Interviewer: The target is an AsnC family transcriptional regulator from Candidatus Woesearchaeota, possibly a single domain of it: MTAAMHWGDPLISAFVLIAVRAGREKKVLNEIQGVKGIEFVNELYGEWDLIAKLEGEQLEAIDHIISDDIRTNPDVKLTSTMIVAR

The starting nanobody, numbered sequentially along the chain, is: QVQLVQSGGGLVQAGGSLRLSCAASVRDLIFIEAGWYRQAPGKQRELVADISLDGRTVYADSGKGRFTISRDNAKNTVYLQMNRLKPEDTAVYYCHAWFLDNLIAEAWGQGTQVTVSS

Co-folded model of the target and the binder:
């Protein structure tokens, strides 16, 4: 049993929908799926190309991942974020 | 309006097994994340198991080794196999999901009673 089970874990999660340049879906997926704080990334059908689930202890951590690791990717055109609190 | 339809609960003797099912009311959904929670009278609702879109699972310690969560994406259904049930597992079990249907949305099932007799 870890110390985390005895303390409140304020967990902030976000789902980020990502549109990328045509043909770059797998490239972008591979580039971001290993980023700390991204739990998973998957391809989608339809208007959006990828979805990522982000996790962090604070909103600022979520914002940094989006700004520094997702939106800086030259193949990313647009993101849309939904913050979910536990 | 998406509804999560639960089935599979009931009364079982200690040591027995139950399989809970949770299915979306519509087709053409992508379950992003789904799981099972339980609530005994007078207690807070607690996580039992969770499964993400990529298939990774998380289990609460109380059911680890006895419970297995799985998903069937073709049927938009999530399952909880509960083995070696104990009276302490008695609770109302709720499925919960985040899904994509043009927008990201959340739903809870209505709950199913699981009662484990000694």
């Amino acid at each position: 049993m870890t110390a985390a089970m005895h303390w409140g874990d304020p967990l902030i999660s976000a789902f980020v929908l990502i549109a990328v340049r045509a043909g770059r879906e797998k490239k972008v997926l591979n580039e971001i799926q290993g980023v700390k704080g991204i739990e998973f990334v998957n391809e989608l059908y339809g208007e959006w190309d990828l979805i990522a689930k982000l996790e962090g202890e604070q909103l600022e951590a979520i914002d940094h991942i989006i700004s520094d690791d997702i939106r800086t990717n030259p193949d990313v055109k647009l993101t849309s974020t939904m913050i979910v609190a536990r | 309006q998406v509804q999560l339809v639960q089935s599979g609960g009931g009364l079982v003797q200690a040591g027995g097994s139950l399989r809970l099912s949770c299915a979306a009311s519509v087709r053409d959904l992508i379950f992003i994340e789904a799981g099972w929670y339980r609530q005994a009278p007078g207690k807070q609702r607690e996580l039992v198991a969770d499964i993400s879109l990529d298939g990774r699972t998380v289990y609460a310690d109380s059911g680890k080794g006895r419970f297995t969560i799985s998903r069937d994406n073709a049927k938009n259904t999530v399952y909880l196999q509960m083995n070696r049930l104990k009276p302490e597992d008695t609770a109302v079990y709720y499925c919960h999901a985040w899904f994509l249907d043009n927008l990201i949305a959340e739903a809870w099932g209505q709950g199913t009673q699981v009662t484990v007799s000694s």

Designer: All structures and outcomes here are computed predictions, not measurements.

Interviewer: Does the nanobody change p.Leu53Thr + p.Arg56Lys + p.Ile104Phe strengthen or weaken the complex?

Designer: It is predicted to weaken it. CDR2 gets a smaller, polar residue and keeps its positive charge, while CDR3 gains an aromatic ring. Neither design docks convincingly, so contacts cannot explain the drop. The starting design remains the parent sequence.

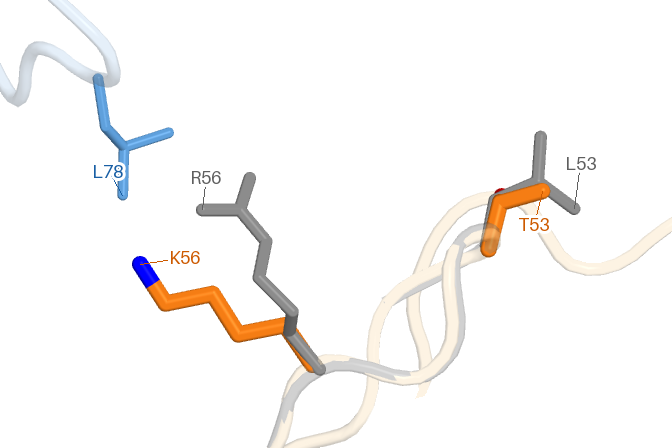
The p.Arg56Lys and p.Leu53Thr sites with target Leu78, the old binder overlaid on the new pose, with old side chains gray, new ones orange and target residues blue. The close-ups each come from a single predicted structure, whose polar contacts are dashed; the text follows the consensus of the predictions, so the two can differ.

Interviewer: Could you check whether p.Ile32Thr + p.Glu33Asp + p.Arg56Lys gives the target a stronger partner?

Designer: No, a weaker one in the prediction. CDR1 loses some hydrophobic surface and its acid gets shorter, alongside the same conservative CDR2 swap. The placement stays too uncertain to suggest a cause.

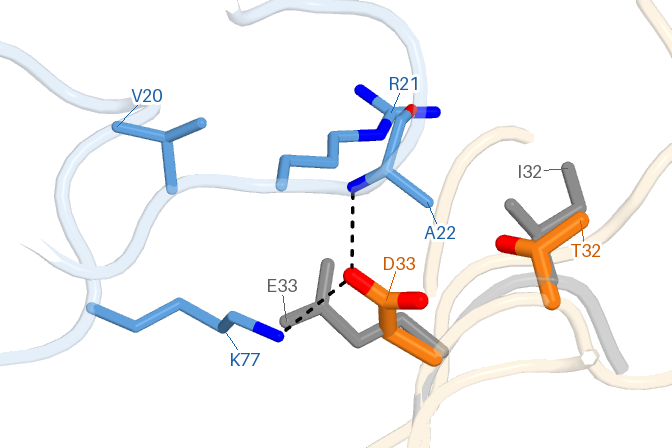
The p.Glu33Asp and p.Ile32Thr sites with target Val20, Arg21, Ala22 and Lys77, the old binder overlaid on the new pose.

Interviewer: Should p.Asp54Glu + p.Arg56Glu + p.Leu100Glu be avoided?

Designer: Yes, predicted binding drops. These mutations make CDR2 and CDR3 more negative, but with no dependable arrangement before or after, I cannot tie the loss to any target residue.

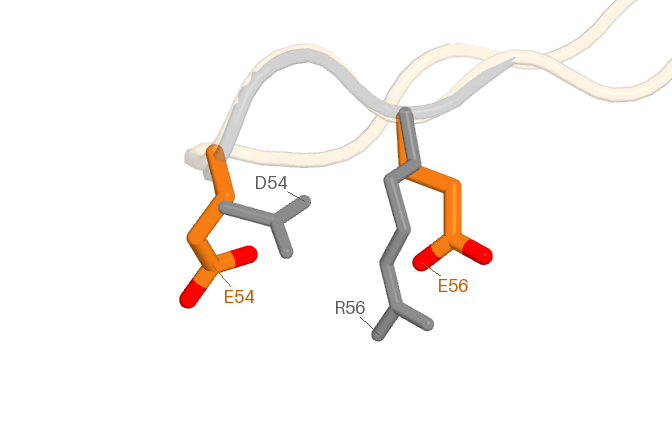
The p.Arg56Glu and p.Asp54Glu sites, the old binder overlaid on the new pose, with no target residue close enough to draw.

Interviewer: What is your verdict on p.Ile30Val + p.Ser52Ile + p.Phe99Ile: a help, a hindrance or neither?

Designer: A predicted help, and a defined docking position emerges. In CDR2, the new Ile52 rests against target Phe40, plausibly covering that ring better than a small, polar serine could. Val30 in CDR1 and Ile99 in CDR3 make no consistent contact, but may shape their loops, so the credit is shared. This becomes the parent sequence.

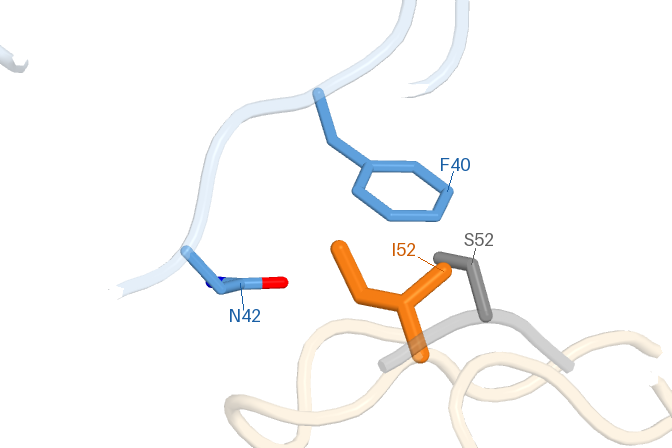
The p.Ser52Ile site with target Phe40 and Asn42.

Interviewer: Does p.Asp54His + p.Trp98Val + p.Glu106Leu strengthen or weaken the complex?

Designer: It weakens the modelled complex, and the docking becomes uncertain. In the parent sequence, Asp54 hydrogen-bonds to target Asn42, Trp98 lies against target Phe15 and Val84, and Glu106 has no regular partner. Histidine may not reproduce that bond, and valine offers much less surface than tryptophan.

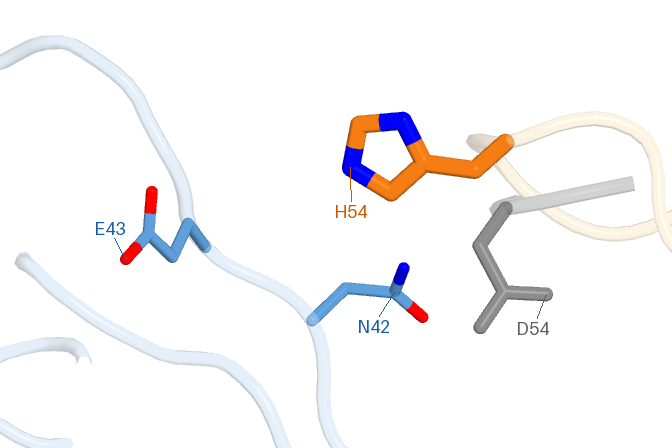
The p.Asp54His site with target Asn42 and Glu43.

Interviewer: Would p.Leu53Gln + p.Arg56Ser + p.Ile104Phe make a stronger partner than the parent sequence?

Designer: No, a much weaker one by prediction, with no reliable placement. The nanobody's Leu53 sits against target Asn42, Arg56 grazes target Phe40, and Ile104 nestles against target Phe15 and Met82. Phenylalanine is still hydrophobic, so shape may matter at 104, although the more polar CDR2 could equally be responsible.

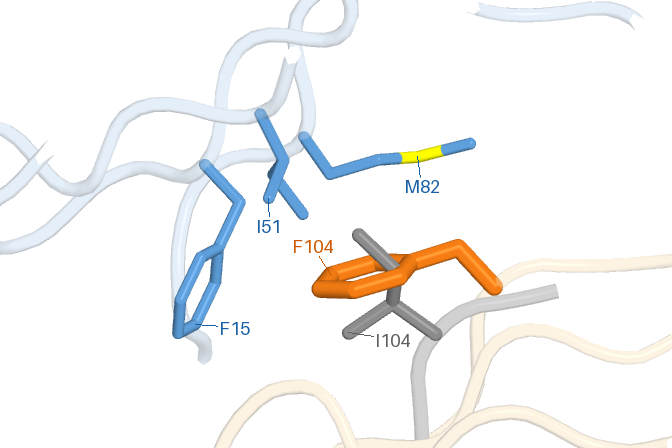
The p.Ile104Phe site with target Phe15, Ile51 and Met82.

Interviewer: Should we avoid p.Ile52Leu + p.Leu53Phe + p.Arg56Leu?

Designer: Yes, predicted binding falls sharply and the docking is lost. All three new CDR2 residues are hydrophobic, yet that is not enough. Moving the branch point at 52 and adding a ring at 53 may spoil the fit against target Phe40 and Asn42.

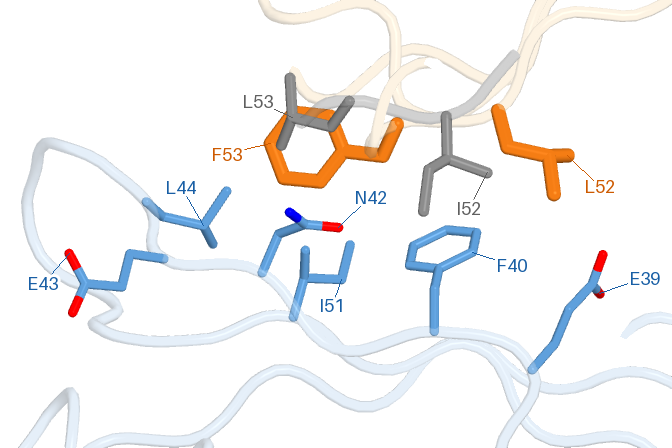
The p.Leu53Phe and p.Ile52Leu sites with target residues including Phe40, Asn42 and Ile51.

Interviewer: Is p.Asp50Leu + p.Asn102Gly + p.Ala105Ser a help, a hindrance or neither?

Designer: Neither, really: predicted binding is about the same. Position 50 in CDR2 and positions 102 and 105 in CDR3 have no lasting target contact before or after, which may be why losing a charge is tolerated. The parent sequence stays.

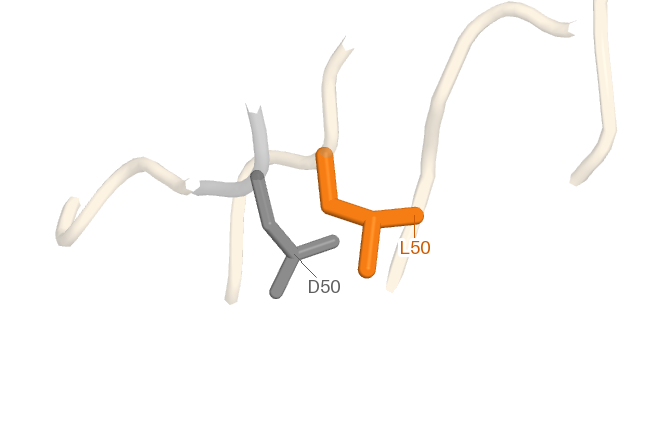
The p.Asp50Leu site, with no target residue close enough to draw.

Interviewer: Does p.Leu53Pro + p.Arg56Asn + p.Ile104Arg strengthen or weaken the complex?

Designer: It greatly weakens the predicted complex, leaving no clear binding mode. Arginine brings a charge to where Ile104 meets the nonpolar target Phe15 and Met82. Proline could also distort CDR2 where Leu53 meets target Asn42.

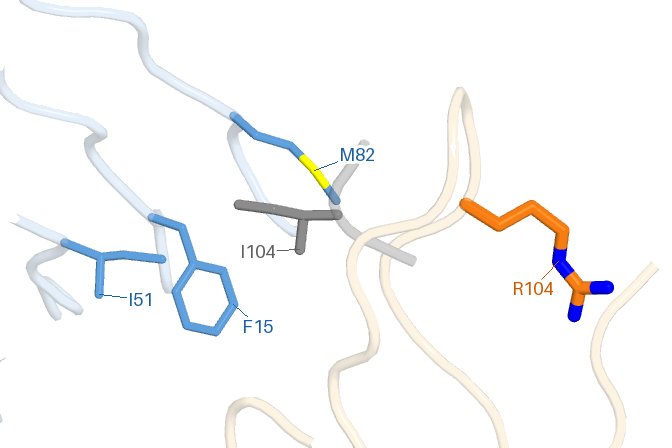
The p.Ile104Arg site with target Phe15, Ile51 and Met82, the variant overlaid on the earlier design's pose.

Interviewer: Could you check whether p.Phe31Leu + p.Asp101Arg + p.Leu103Arg gives a stronger partner?

Designer: Yes, a stronger one in the prediction, and the nanobody shifts on the target. CDR1 loses a ring and CDR3 becomes more positive, but none of these positions holds a contact before or after, so the contacts do not explain the gain. All three mutations join the parent sequence.

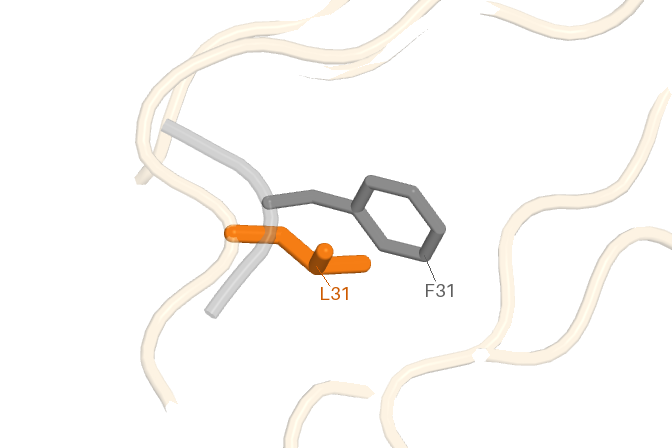
The p.Phe31Leu site, with no target residue close enough to draw.

Interviewer: Should p.Glu33Asp + p.Arg56Tyr + p.Ile104Trp be avoided?

Designer: Yes, modelled binding drops steeply and the docking becomes unreliable. In the parent sequence, Glu33 forms a salt bridge with target Lys53 and leans on target Phe40, despite the like charge of target Glu39 nearby. Aspartate may fall short of the lysine. Ile104 now meets target Leu17 as well as Phe15 and Met82, and tryptophan may crowd them. Arg56 only skims the target's strand from Glu39 to Asn42.

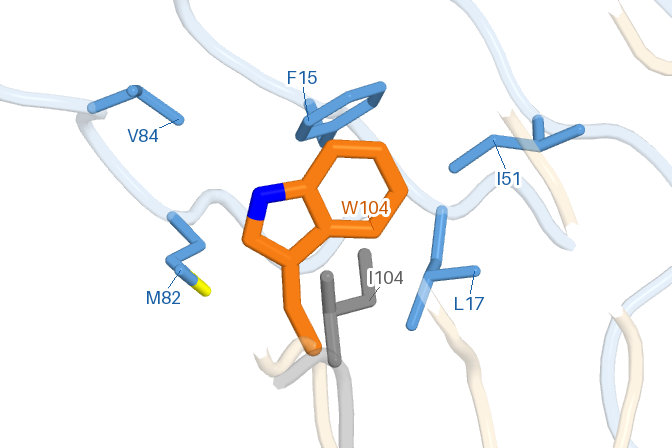
The p.Ile104Trp site with target residues including Phe15, Leu17 and Met82, the variant overlaid on the earlier design's pose.

Interviewer: What is your verdict on p.Ile32Asn + p.Glu33Leu + p.Leu53Gln?

Designer: A major predicted hindrance, with no trustworthy placement. The nanobody's Ile32 fits against target Phe15, Phe40 and Ile51, a hydrophobic cluster likely to suit asparagine poorly. Leucine at 33 cannot form the salt bridge to target Lys53, and glutamine alters the surface offered to target Asn42.

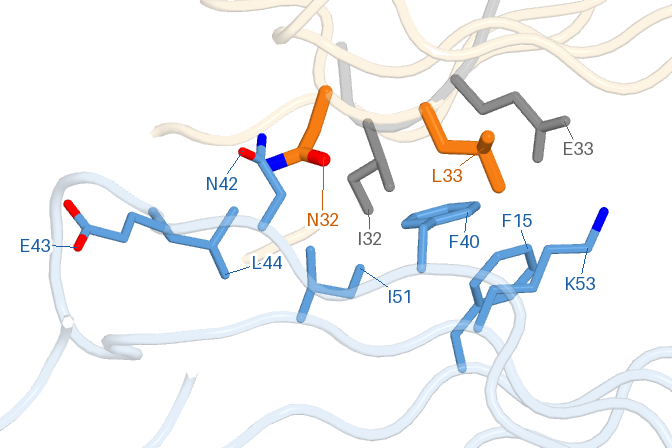
The p.Glu33Leu and p.Ile32Asn sites with target residues including Phe15, Phe40, Ile51 and Lys53.

Interviewer: Does p.Glu33Ser + p.Arg56Leu + p.Leu100Asp strengthen or weaken the complex?

Designer: It is predicted to weaken it greatly, and the docking dissolves. Serine gives up the charge pairing with target Lys53. In CDR3, Leu100 covers target Leu17 and Leu44, where burying an aspartate would probably be costly.

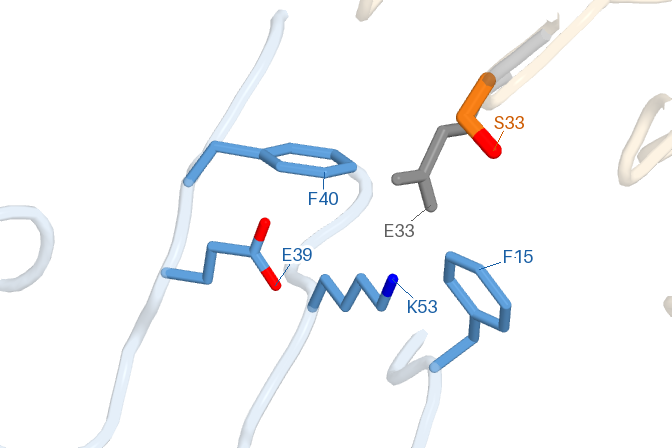
The p.Glu33Ser site with target Phe15, Glu39, Phe40 and Lys53, the variant overlaid on the earlier design's pose.

Interviewer: Does p.Ile32His + p.Leu53Phe + p.Ile104Pro give the target a stronger partner?

Designer: No, a far weaker one in the model, without a settled position. Both isoleucines that meet target Phe15 are replaced, one by a polar ring and the other by a residue that constrains the backbone. That could undo the hydrophobic packing, while phenylalanine adds bulk beside target Asn42.

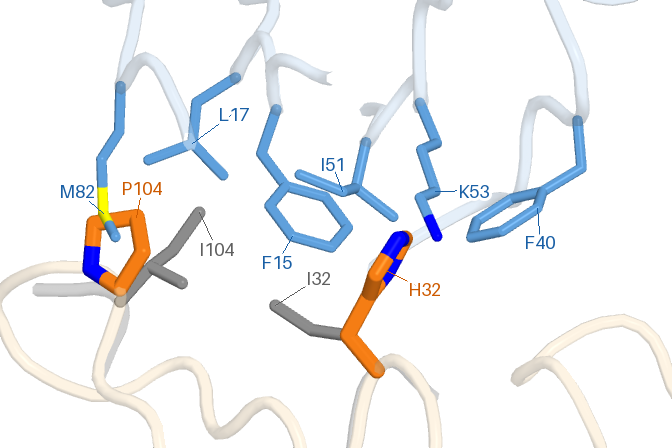
The p.Ile104Pro and p.Ile32His sites with target residues including Phe15, Leu17, Phe40 and Met82, the variant overlaid on the earlier design's pose.

Interviewer: Should we avoid p.Ile32Glu + p.Arg56Ala + p.Leu100Ala?

Designer: Yes, expected binding falls a long way and no convincing complex remains. Glutamate puts a charge where Ile32 meets the target's hydrophobic cluster. Alanine at 100 is nonpolar but probably too short to cover target Leu17 and Leu44.

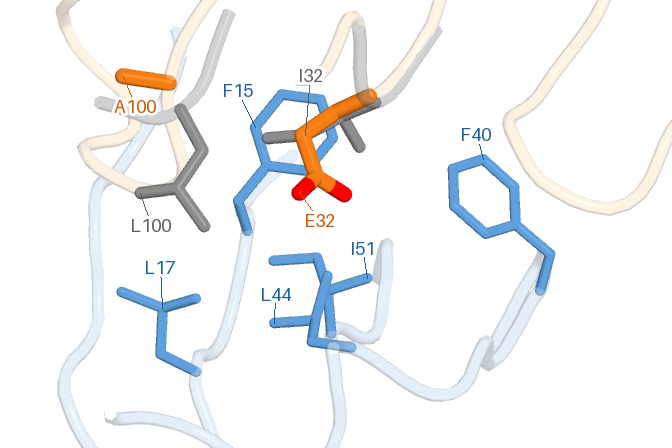
The p.Ile32Glu and p.Leu100Ala sites with target Phe15, Leu17, Phe40, Leu44 and Ile51, the variant overlaid on the earlier design's pose.

Interviewer: Is p.Glu33Gly + p.Leu53Arg + p.Ile104Leu a help, a hindrance or neither?

Designer: A large predicted hindrance, again with uncertain docking. Glycine has no side chain to offer target Lys53 or Phe40, and arginine is long and charged where leucine met target Asn42. Those changes could mask whether the mild swap at 104 is tolerable.

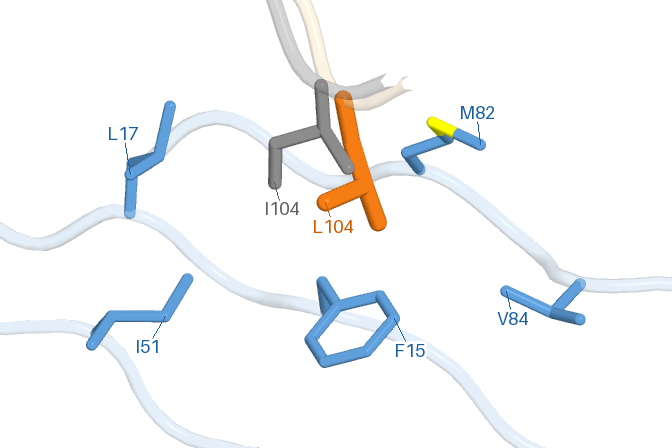
The p.Ile104Leu site with target residues including Phe15, Leu17 and Met82, the variant overlaid on the earlier design's pose.

Interviewer: Does p.Asp54Asn + p.Trp98Tyr + p.Arg101Asp strengthen or weaken the complex?

Designer: It weakens it in the prediction, though the nanobody stays docked. Asn54 only brushes target Asn42, losing the hydrogen bond that aspartate made. Tyr98 still lies against target Phe15 and Val84, and position 101 makes no regular contact either way. The nanobody's Glu33 also stops resting on target Phe40. The lost contacts plausibly contribute, but no single mutation can be blamed.

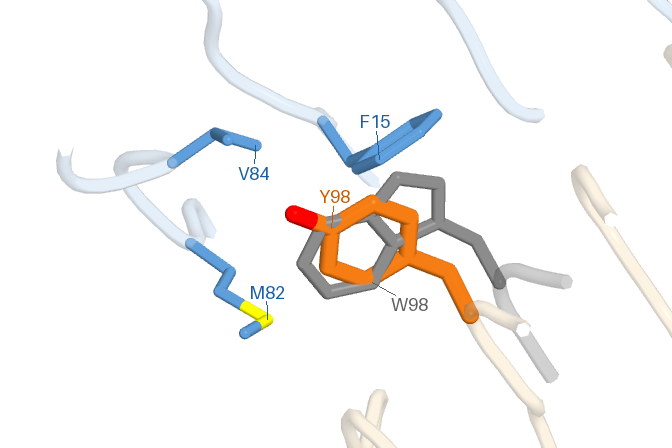
The p.Trp98Tyr site with target Phe15, Met82 and Val84.

Interviewer: Could you check whether p.Asp50Leu + p.Val58Asn + p.Asn102Gly gives a stronger partner?

Designer: Yes, a stronger predicted partner, and it becomes the parent sequence. None of these positions engages the target consistently before or after, so the contacts offer no explanation. Leu50 and Gly102 appeared in a neutral round earlier, which hints at the polar Asn58 in CDR2. But that round also carried Ser105 and had a different parent sequence, so Asn58 is not isolated.

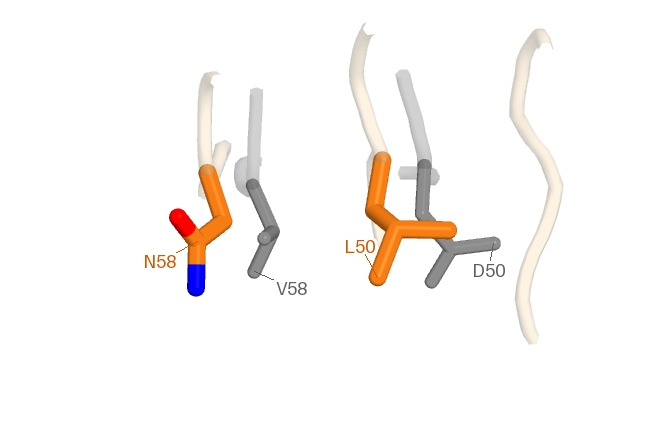
The p.Asp50Leu and p.Val58Asn sites, with no target residue close enough to draw.

Interviewer: Should p.Ile32Leu + p.Arg56Ile + p.Ile104Phe be avoided?

Designer: Yes, predicted binding drops heavily and the placement becomes doubtful. Positions 32 and 104 stay hydrophobic but change shape on their shared partner, target Phe15, which suggests a close fit. Losing Arg56, which lightly touches target Phe40, Val41 and Asn42, may also matter.

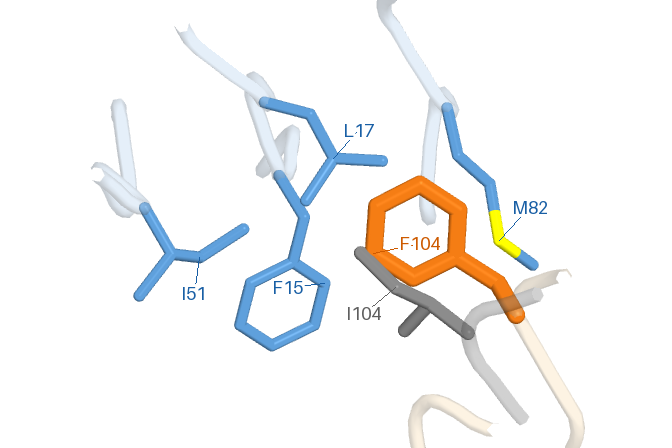
The p.Ile104Phe site with target Phe15, Leu17, Ile51 and Met82.

Interviewer: Which design comes out best overall?

Designer: The one carrying p.Ile30Val + p.Phe31Leu + p.Asp50Leu + p.Ser52Ile + p.Val58Asn + p.Phe99Ile + p.Asp101Arg + p.Asn102Gly + p.Leu103Arg. It is predicted to bind far better than the starting nanobody, with moderate confidence in its interface. Its sequence is: QVQLVQSGGGLVQAGGSLRLSCAASVRDLVLIEAGWYRQAPGKQRELVALIILDGRTNYADSGKGRFTISRDNAKNTVYLQMNRLKPEDTAVYYCHAWILRGRIAEAWGQGTQVTVSS

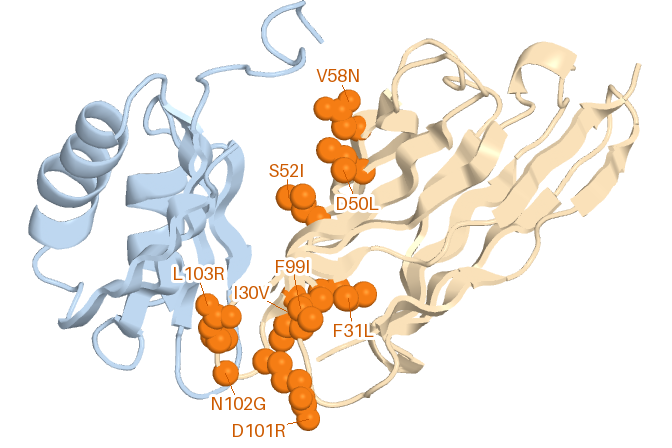
The whole final complex, with the target pale blue, the binder pale orange and side chains that differ from the start as orange spheres.

Interviewer: What does this target want from a binder?

Designer: The predictions favor hydrophobic side chains fitted closely to its strands. The nanobody's Ile32 meets target Phe15, Phe40 and Ile51, and Ile52 adds cover on Phe40. From CDR3, aromatic Trp98 lies on target Phe15, Met82 and Val84, Ile104 on Phe15, Leu17 and Met82, and Leu100 on Leu17 and the loop residue Leu44.

Around that core, they favor acids that can reach a partner: the nanobody's Glu33 for a salt bridge to target Lys53, Glu106 for one to target Arg86, and Asp54 for a hydrogen bond to target Asn42, against which Leu53 also rests.

They argue against charged or polar residues in the hydrophobic core, changing the size or branching of its side chains, and shortening or neutralizing Glu33. Every round that replaced the nanobody's Arg56 also fared worse, despite its light contact. Since mutations always came in threes, these are patterns rather than isolated effects. The predicted gains came from keeping those residues, introducing Ile52 and varying nearby positions that make no lasting contact with the target.